# Side-chain preferences of an antibody Fv against a TfoX N-terminal domain protein

A loop phenylalanine, set between a methionine and a pair of glycines, is the most distinctive residue of the site examined here. It belongs to a TfoX N-terminal domain-containing protein from the Parcubacteria group.

Target sequence: MSTSAEYTDYVLDQLSSLGVIHTSKMFGGVLLIIYGTQLGVIIEDILYFKVTAPELQTKLQTQGSQQFTYTRKDKEEPVVIKNWWSVPEEILEDRDKVVDLANITLGREDL

Starting Fv: VH: DVQLQESGPSLVKPSQTLSLTCSVTGDVDSVAFWSWIRKFPGNRLEYMGYVNIDGGTNYNPSLKSRISITRDTSKNQYYLDLNSVTTEDTATYYCANDDLDYWGQGTLVTVSA VL: DIVLTQSPATLSVTPGNSVSLSCRASQSVYFALHWYQQKSHESPRLLIKYVKYLESGIPSRFSGSGSGTDFTLSINSVETEDFGMYFCQQSVESPLTFGGGTKLEIK

Predicted complex (target, then binder):
């Protein structure tokens, strides 16, 4: 279960107007860094943004976004990474929408 | 919720390595990276850097050749090493979570001959 | 590095009165500006994220405004528990930087 280079290239192309995005490996996925700050991660061909504002988290949830979760063998319930929120496919497919969302999560635009 | 506690020596001599431990408890698996921040005499705060849950790091460029942040996830401990310290490194050192909304109580480290 | 300049350095106020604390950035930080309180012998406490969004448990007498380079933290009807240091912090680029702080003290 890994992130494909094709998916990563697609995401980077959709986000190209933001500036230079650096990537690094993270748990078999890809960490996205811009201006030295974490923008998000790609895990199992799903893009997650780092979203810390509660109002934005709620808005994304109504659009079908979900927090990243994973299962540990020593726990019955999934572990939730609270600030990693998936980018809905309909947003990712629209370059203007995904760039707008990224700018909001980076605090470059008001909610 | 997470709880953080800094520990280590309170006095370090110039030219030595300052080494601190952050011990974390609570909902630690939900935190994506762990931060170190210091507060100098005179109330200036400096973000020092972070370590991701997979061991990747990002450091303040002002410290880049002297700083190392590492982890031992089996112990839920995160470590700060600052090499070649001077009296200007005297500060209260804090660890914090990724959102900077949970901080340890801080530990004062004095660098003095 | 982005420099955040807070003014005044010290602000004396009688409880019950309102105050405003200034934070000015050396370049635009857009809306990625956050506020912390630190009381004596305590760790910093996050009050406000992204200019104006209060953290859970923060009293509604705190509010924030601004964008770009000029930001304000307002405390309506200061209470005795509000005295201490206040810091702004930017998250638009690394390294993350803090302002020099404003000390809020009793008049």
């Amino acid at each position: 279960m890994s992130t494909s280079a094709e998916y990563t290239d697609y995401v980077l192309d959709q986000l190209s107007s933001l500036g230079v995005i650096h990537t690094s490996k993270m748990f078999g996925g890809v960490l996205l860094i811009i201006y030295g700050t974490q923008l998000g991660v790609i895990i199992e061909d799903i893009l997650y943004f780092k979203v810390t504002a509660p109002e934005l988290q709620t808005k994304l949830q109504t659009q079908g976004s979900q927090q990243f979760t994973y299962t540990r063998k020593d726990k019955e319930e999934p572990v939730v990474i609270k600030n990693w929120w998936s980018v809905p496919e309909e947003i990712l497919e629209d370059r203007d929408k995904v760039v707008d969302l990224a700018n909001i999560t980076l605090g470059r635009e008001d909610l | 919720d997470v709880q953080l506690q800094e520990s280590g020596p309170s006095l370090v001599k110039p030219s030595q390595t300052l080494s601190l431990t952050c011990s974390v408890t609570g909902d630690v698996d939900s935190v994506a990276f762990w931060s170190w921040i210091r507060k100098f005499p005179g109330n200036r705060l400096e973000y020092m850097g972070y370590v991701n849950i997979d061991g990747g790091t990002n450091y303040n460029p002002s410290l880049k050749s002297r700083i190392s942040i590492t982890r031992d996830t089996s112990k839920n401990q995160y470590y700060l090493d600052l090499n070649s310290v001077t009296t200007e490194d005297t500060a209260t050192y804090y660890c914090a979570n990724d959102d900077l909304d949970y901080w340890g109580q801080g530990t004062l480290v004095t660098v003095s001959a | 590095d982005i420099v955040l300049t807070q003014s005044p350095a010290t602000l004396s106020v009688t409880p019950g009165n309102s105050v405003s604390l200034s934070c000015r950035a050396s370049q635009s930080v857009y809306f990625a500006l956050h506020w912390y309180q630190q009381k004596s012998h305590e760790s910093p406490r996050l009050l406000i994220k992204y200019v104006k969004y209060l953290e859970s448990g923060i009293p509604s007498r705190f509010s924030g405004s601004g964008s770009g380079t000029d930001f304000t933290l307002s405390i309506n009807s200061v209470e005795t528990e509000d005295f201490g240091m206040y810091f702004c912090q930017q998250s638009v680029e690394s390294p993350l930087t803090f302002g020099g702080g404003t000390k809020l003290e009793i008049k």

All structures, and the effect of each sequence change, come from computational prediction rather than measurement. Numbering is sequential along each chain and follows no antibody scheme. Binder residues are marked heavy or light, and unmarked residues are the target's. Each step modifies the current lead, initially the starting Fv.

## Step 1

Introducing heavy F33Y/N52D brings a predicted decline in binding. The new tyrosine in CDR-H1 hydrogen-bonds to K50, but heavy D99 loses its salt bridge to that lysine, suggesting competition. In CDR-H2, heavy D52 lacks the asparagine's hydrogen bond to Q38. The starting Fv remains the lead.

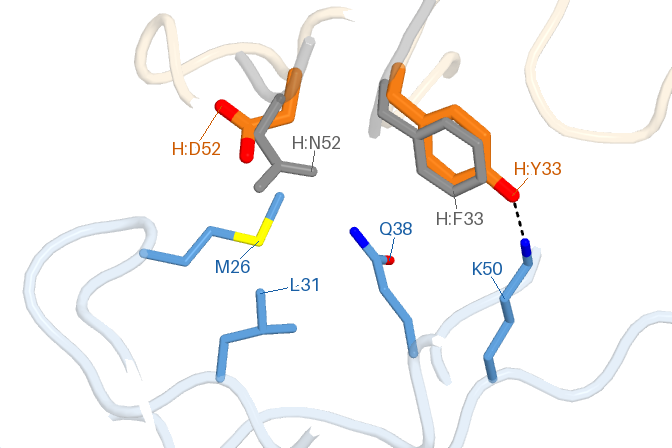
Heavy F33Y/N52D near M26, Q38 and K50, with old side chains in gray, new ones in orange and target residues in blue. Here and below, any dashes link polar atoms that lie close in one sampled model; the discussion ignores those that don't recur across predictions.

## Step 2

Compared with the current lead, the binder carrying heavy D29W/D54E and light V92F shows a predicted gain in affinity. The pose shifts as heavy position 29 trades salt bridges with R72 and K75 for packing against F27, F68 and Y70, plus a hydrogen bond to Y70. A broad indole ring plausibly suits this aromatic patch, while heavy D27 takes over the pairing with R72.

Heavy E54 reaches the K25 backbone, and light F92 in CDR-L3 lies against R108. The individual contributions are unresolved, and all three mutations are carried forward.

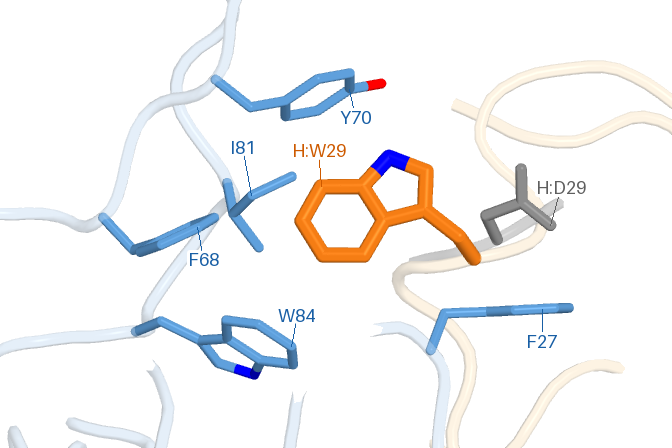
Heavy D29W among F27, F68, Y70, I81 and W84, with the old binder overlaid on the new pose.

## Step 3

Once heavy V31A and light Y53V are introduced, the Fv is predicted to bind more weakly. Heavy position 31 has no stable contact in either form. Light Y53 in CDR-L2 covers T52 through E55 and hydrogen-bonds to E55, whereas the short valine only grazes the target, which probably explains the decline. Neither mutation is kept.

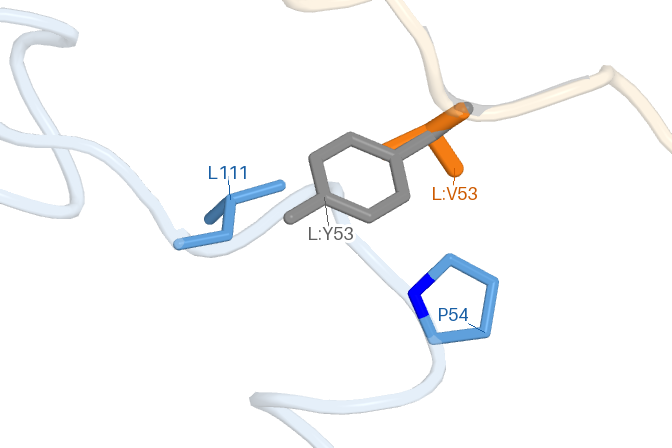
Light Y53V beside P54 and L111, with the old binder overlaid on the new pose.

## Step 4

Heavy W29F/D99E with light Y53F produces a large predicted decline in binding. Heavy E99 preserves the K50 salt bridge, but both phenylalanines make only marginal contact, and the hydrogen bonds to Y70 and E55 disappear. An aromatic ring alone seems insufficient at one or both positions. The lead is unchanged.

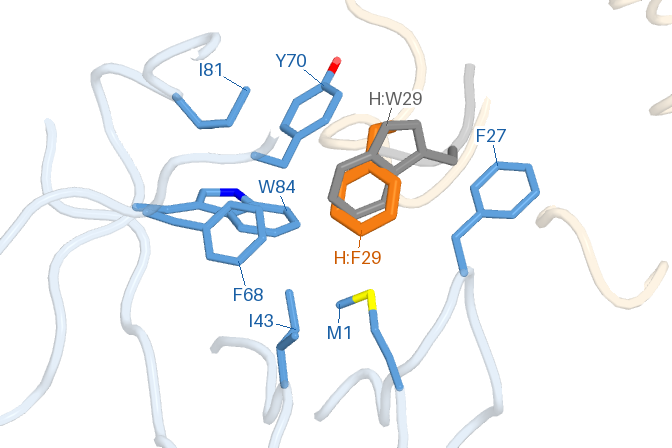
Heavy W29F near F27, F68, Y70, I81 and W84.

## Step 5

Against the current lead, heavy W29Y/E54S with light Y50L/F92E shows a large loss of modelled affinity. Heavy Y29 rests on R72 instead of the aromatic patch, and light L50 loses the tyrosine's packing and its hydrogen bond to the T105 backbone. Heavy S54 still bonds to K25 and light E92 forms a salt bridge with R108, apparently without compensating. The set is discarded.

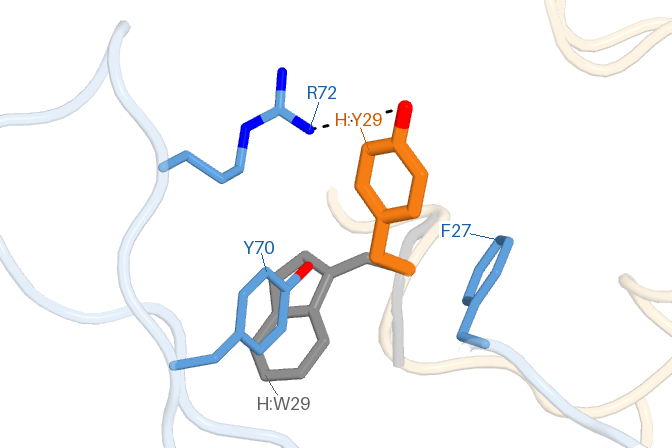
Heavy W29Y near F27, Y70 and R72, with the old binder overlaid on the new pose.

## Step 6

With heavy D27E/E54I and light E55L in place, the Fv becomes a much weaker binder in the model. Heavy E27 no longer engages Y70 or R72, and light L55 gives up a salt bridge with K82. Heavy I54 packs against M26, but its side chain cannot hydrogen-bond to the K25 backbone. Lost polar contacts are the likely cost, and the lead stands.

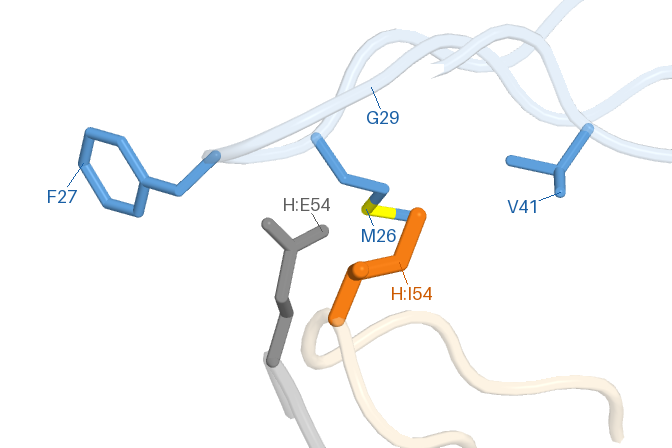
Heavy E54I near M26, F27 and V41, with the old binder overlaid on the new pose.

## Step 7

Introducing heavy W29D/E54D and light F31N lowers predicted binding. The pose shifts, and the restored aspartates resume their original contacts, heavy D29 with R72 and K75 and heavy D54 with M26. Light N31 replaces packing on E109 and D110 with a hydrogen bond to D110. The result is consistent with aromatic packing being worth more than exposed salt bridges, and nothing is retained.

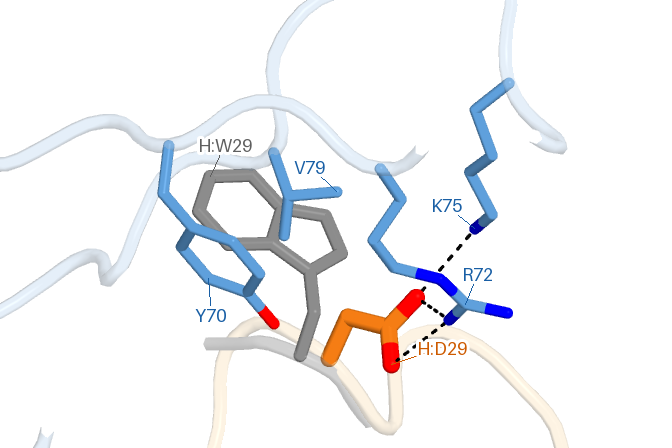
Heavy W29D near Y70, R72, K75 and V79, with the old binder overlaid on the new pose.

## Step 8

Relative to the current lead, heavy Y50T/E54D/N58L shows essentially no change in predicted affinity. Heavy Y50 and heavy N58 have little contact to lose, and heavy D54 finds the F27 backbone in place of K25. In the shifted pose, heavy W29 moves toward R72 and V79, so new contacts may offset old ones. The lead stays as it is.

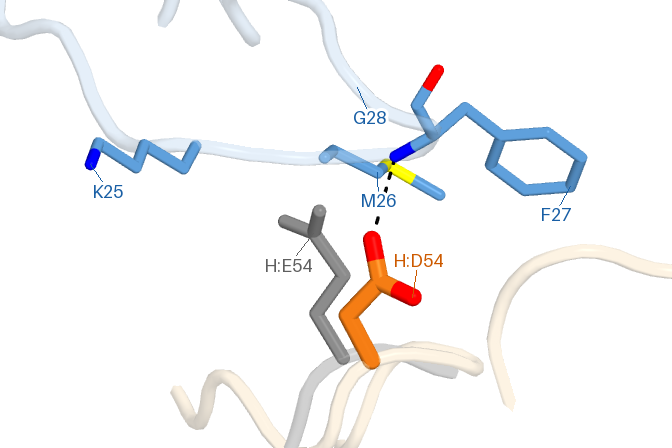
Heavy E54D beside K25, M26, F27 and G28, with the old binder overlaid on the new pose.

## Step 9

Once heavy N52T and light A32N/S91D/S94M are introduced, the Fv is expected to bind far more weakly. Heavy T52 loses a hydrogen bond to S24, while light N32 gains one to the L106 backbone. Light positions 91 and 94 remain peripheral. These modest changes do not explain so large a drop, and the set is rejected.

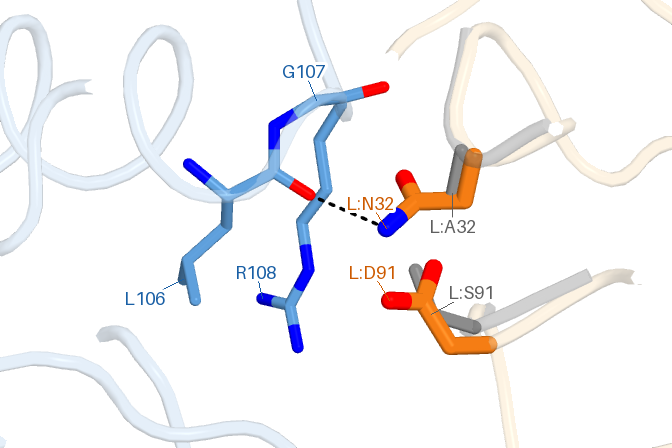
Light A32N/S91D near L106, G107 and R108.

## Step 10

Heavy Y50F with light Y30W/L96E gives a steep predicted decline in binding. Light W30 packs on R108 as the tyrosine does, while heavy F50 and light E96 have no stable contact. The pose shifts, parting heavy W29 from F27 and heavy D27 from R72. Similar losses are tolerated in step 8, so the cause is unclear. The lead is retained.

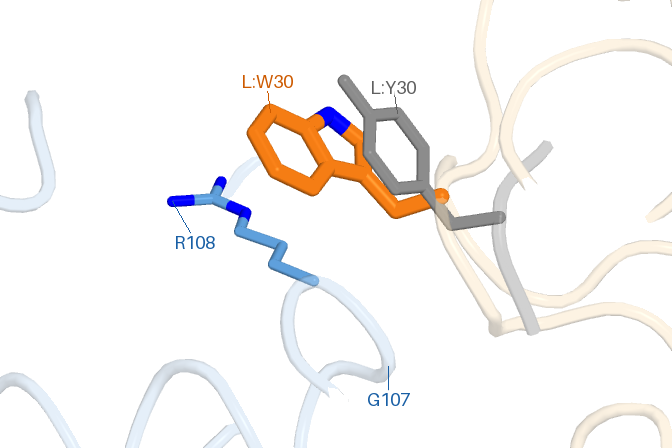
Light Y30W beside G107 and R108.

## Step 11

Compared with the current lead, the binder carrying heavy F33Y and light F31L/A32Y shows a large predicted loss of affinity. No reliable pose emerges, so its contacts cannot be interpreted. Light A32 sits beside L106 and G107, where a tyrosine may be too bulky, but this is conjecture. The mutations are dropped.

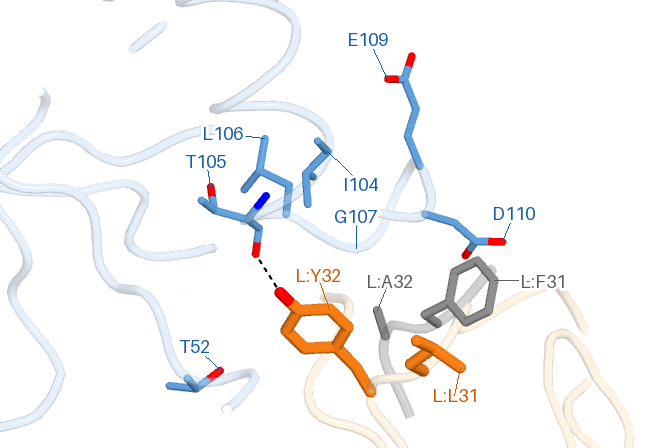
Light F31L/A32Y near T52, T105, L106, G107 and D110.

## Step 12

With heavy N52D and light F31V introduced, the Fv becomes a tighter predicted binder. Light V31 in CDR-L1 keeps the backbone hydrogen bond to G107 while giving up packing on E109 and D110, so the ring appears dispensable. Heavy D52 packs on S24, heavy F33 gains I33, and heavy W29 exchanges F27 for I81.

Heavy N52D also appears in step 1, with a different partner mutation and pose, so its value may depend on context. Both mutations enter the lead.

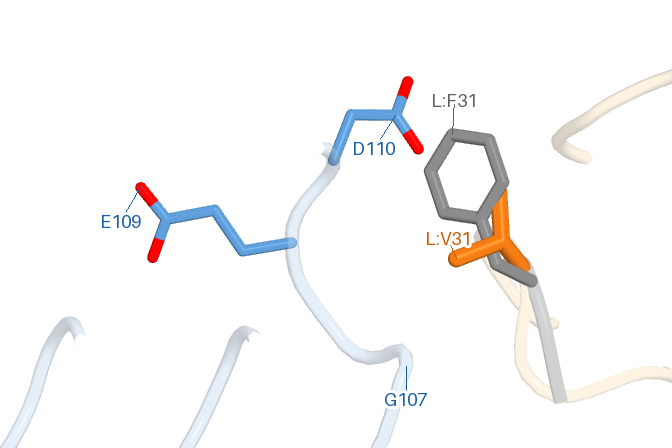
Light F31V beside G107, E109 and D110.

## Step 13

Introducing light V31N/F92Y/E93Y causes a sharp decline in predicted binding. Light N31 bonds to D110, as in step 7, but light Y92 loses the backbone hydrogen bond to R108 and light Y93 finds no stable partner. Light A32 also releases G107, which suggests a poorer fit along this target loop. None is kept.

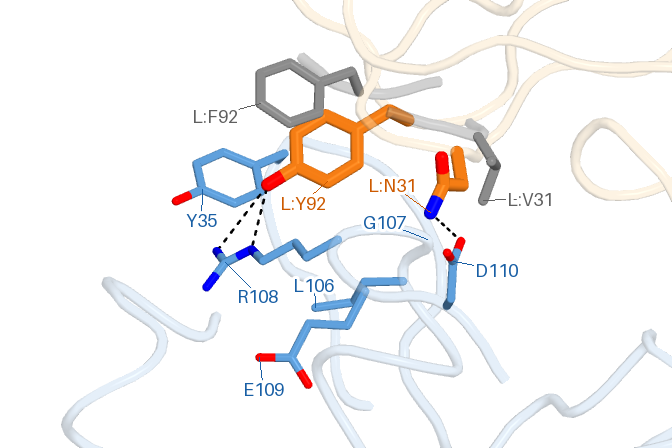
Light V31N/F92Y near Y35, G107, R108 and D110.

## Step 14

Against the current lead, heavy W29D/F33Y/D52H with light L96A shows a large loss of computed affinity. Heavy D29 returns to R72 and K75 as the pose shifts, and heavy H52 moves from S24 to M26 and W84. Heavy Y33 trades packing on I33 and T37 for a hydrogen bond to K50, while light A96 loses only slight contact. Reduced nonpolar packing is a plausible cause, and the lead stands.

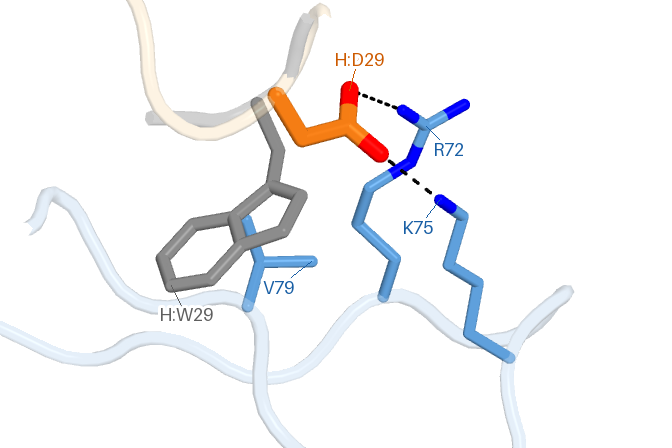
Heavy W29D near R72, K75 and V79, with the old binder overlaid on the new pose.

## Step 15

Once heavy I53F/D98G and light V29I/E93T are introduced, the Fv is predicted to bind more tightly. Heavy F53 in CDR-H2 spans K25, M26 and F27, where isoleucine reaches only M26. Heavy W29 gains F27 and I43, although it loses its hydrogen bond to Y70. The other mutated positions make little or no contact. Broader hydrophobic packing is the likeliest explanation, though no mutation is isolated, and all four are carried forward.

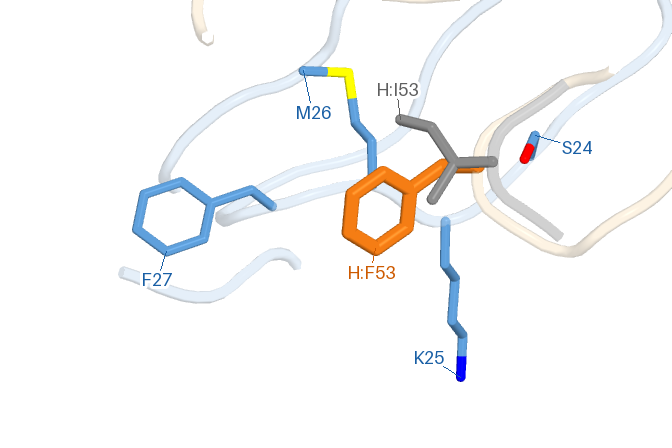
Heavy I53F beside S24, K25, M26 and F27.

## Step 16

Light Y30T/S91V yields no appreciable shift in predicted binding. Light T30 still packs on R108 and adds hydrogen bonds to the G107 and R108 backbone, while light V91 packs on T37. These contacts may simply balance the loss of the tyrosine ring. The lead is unchanged.

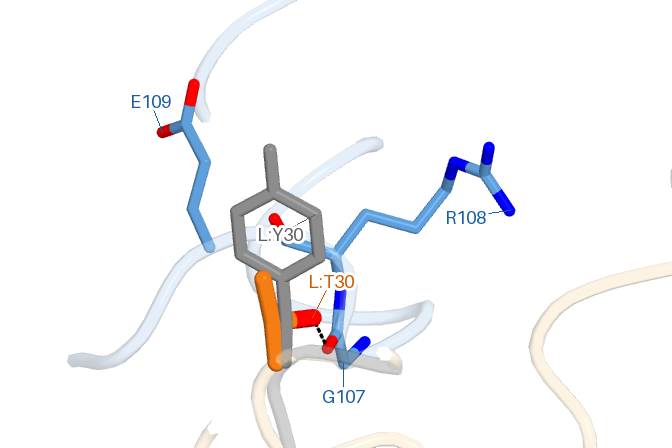
Light Y30T beside G107, R108 and E109.

## Step 17

Relative to the current lead, heavy Y50N/D101L with light V31G/S91Q shows a predicted loss of affinity. Heavy L101 in CDR-H3 cannot keep the salt bridge to K50, heavy N50 leaves I33, and light G31 retains only its backbone bond to G107. New hydrogen bonds from light Q91 to the Y35 and G36 backbone apparently fall short of compensating. The set is discarded.

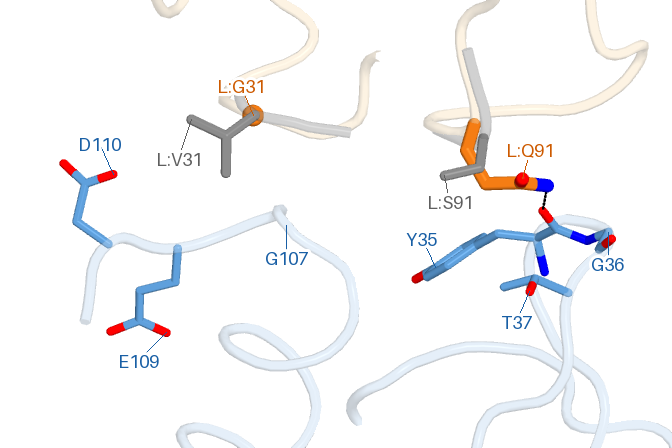
Light V31G/S91Q near Y35, G36, T37 and G107.

## Step 18

With heavy D27E/E54Q and light T93M/L96A in place, the Fv is predicted to bind about as tightly as before. Heavy Q54 reproduces the glutamate's contacts with S24 and K25, suggesting that charge is unnecessary there. Heavy E27 trades the R72 salt bridge for packing on V79, and both light positions are peripheral. These mutations are not adopted.

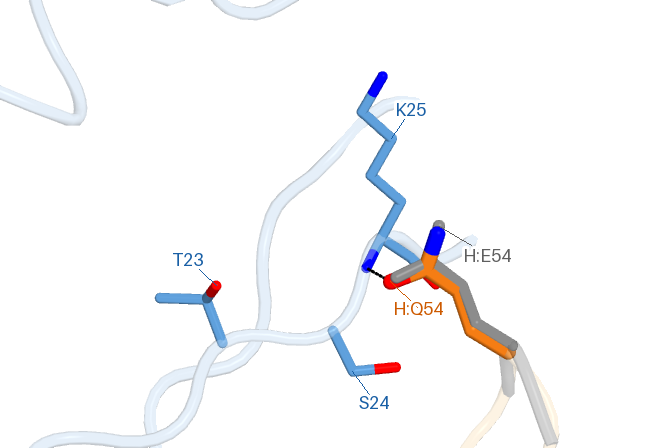
Heavy E54Q beside T23, S24 and K25.

## Final design

The best design is the lead from step 15, carrying heavy D29W/N52D/I53F/D54E/D98G and light V29I/F31V/V92F/E93T. It is predicted to bind far better than the starting Fv, with a confidently modelled interface.

Final sequence: VH: DVQLQESGPSLVKPSQTLSLTCSVTGDVWSVAFWSWIRKFPGNRLEYMGYVDFEGGTNYNPSLKSRISITRDTSKNQYYLDLNSVTTEDTATYYCANGDLDYWGQGTLVTVSA VL: DIVLTQSPATLSVTPGNSVSLSCRASQSIYVALHWYQQKSHESPRLLIKYVKYLESGIPSRFSGSGSGTDFTLSINSVETEDFGMYFCQQSFTSPLTFGGGTKLEIK

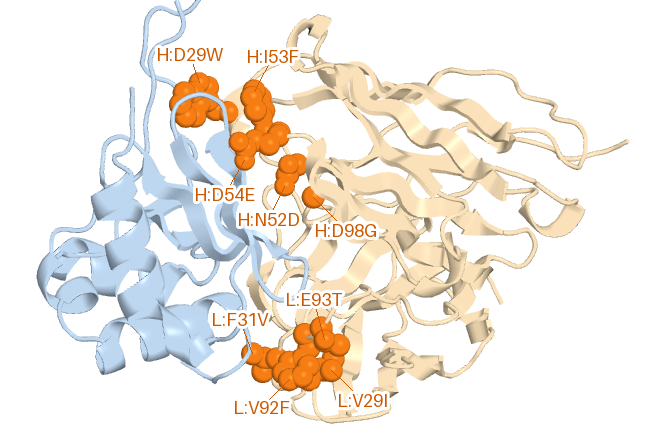
The final complex, with the target in pale blue, the binder in pale orange and side chains that differ from the start as orange spheres.

## What the predictions favor

On the heavy chain, the predictions favor large nonpolar surfaces: heavy W29 against M26, F27, I43, F68 and Y70, heavy F53 across K25 to F27, and heavy F33 against L31 and I33. Polar contacts flank this core. Heavy D52 bonds to H22 and S24, glutamate or glutamine at heavy position 54 reaches the K25 backbone, and heavy D99 and heavy D101 pair with K50. The salt bridge from heavy D27 to R72 appears replaceable.

On the light chain, the favored arrangement keeps light Y50 and light Y53, which combine packing with hydrogen bonds to the T105 backbone and E55. Compact light V31 and light A32 bond to the G107 backbone. R108 is covered by light F92 and by tyrosine or threonine at light position 30.

The predictions argue against replacing heavy W29 or either CDR-L2 tyrosine, placing tyrosine at heavy position 33, and enlarging light A32. Each of these appears only in combination with other mutations, so the individual penalties remain inferences.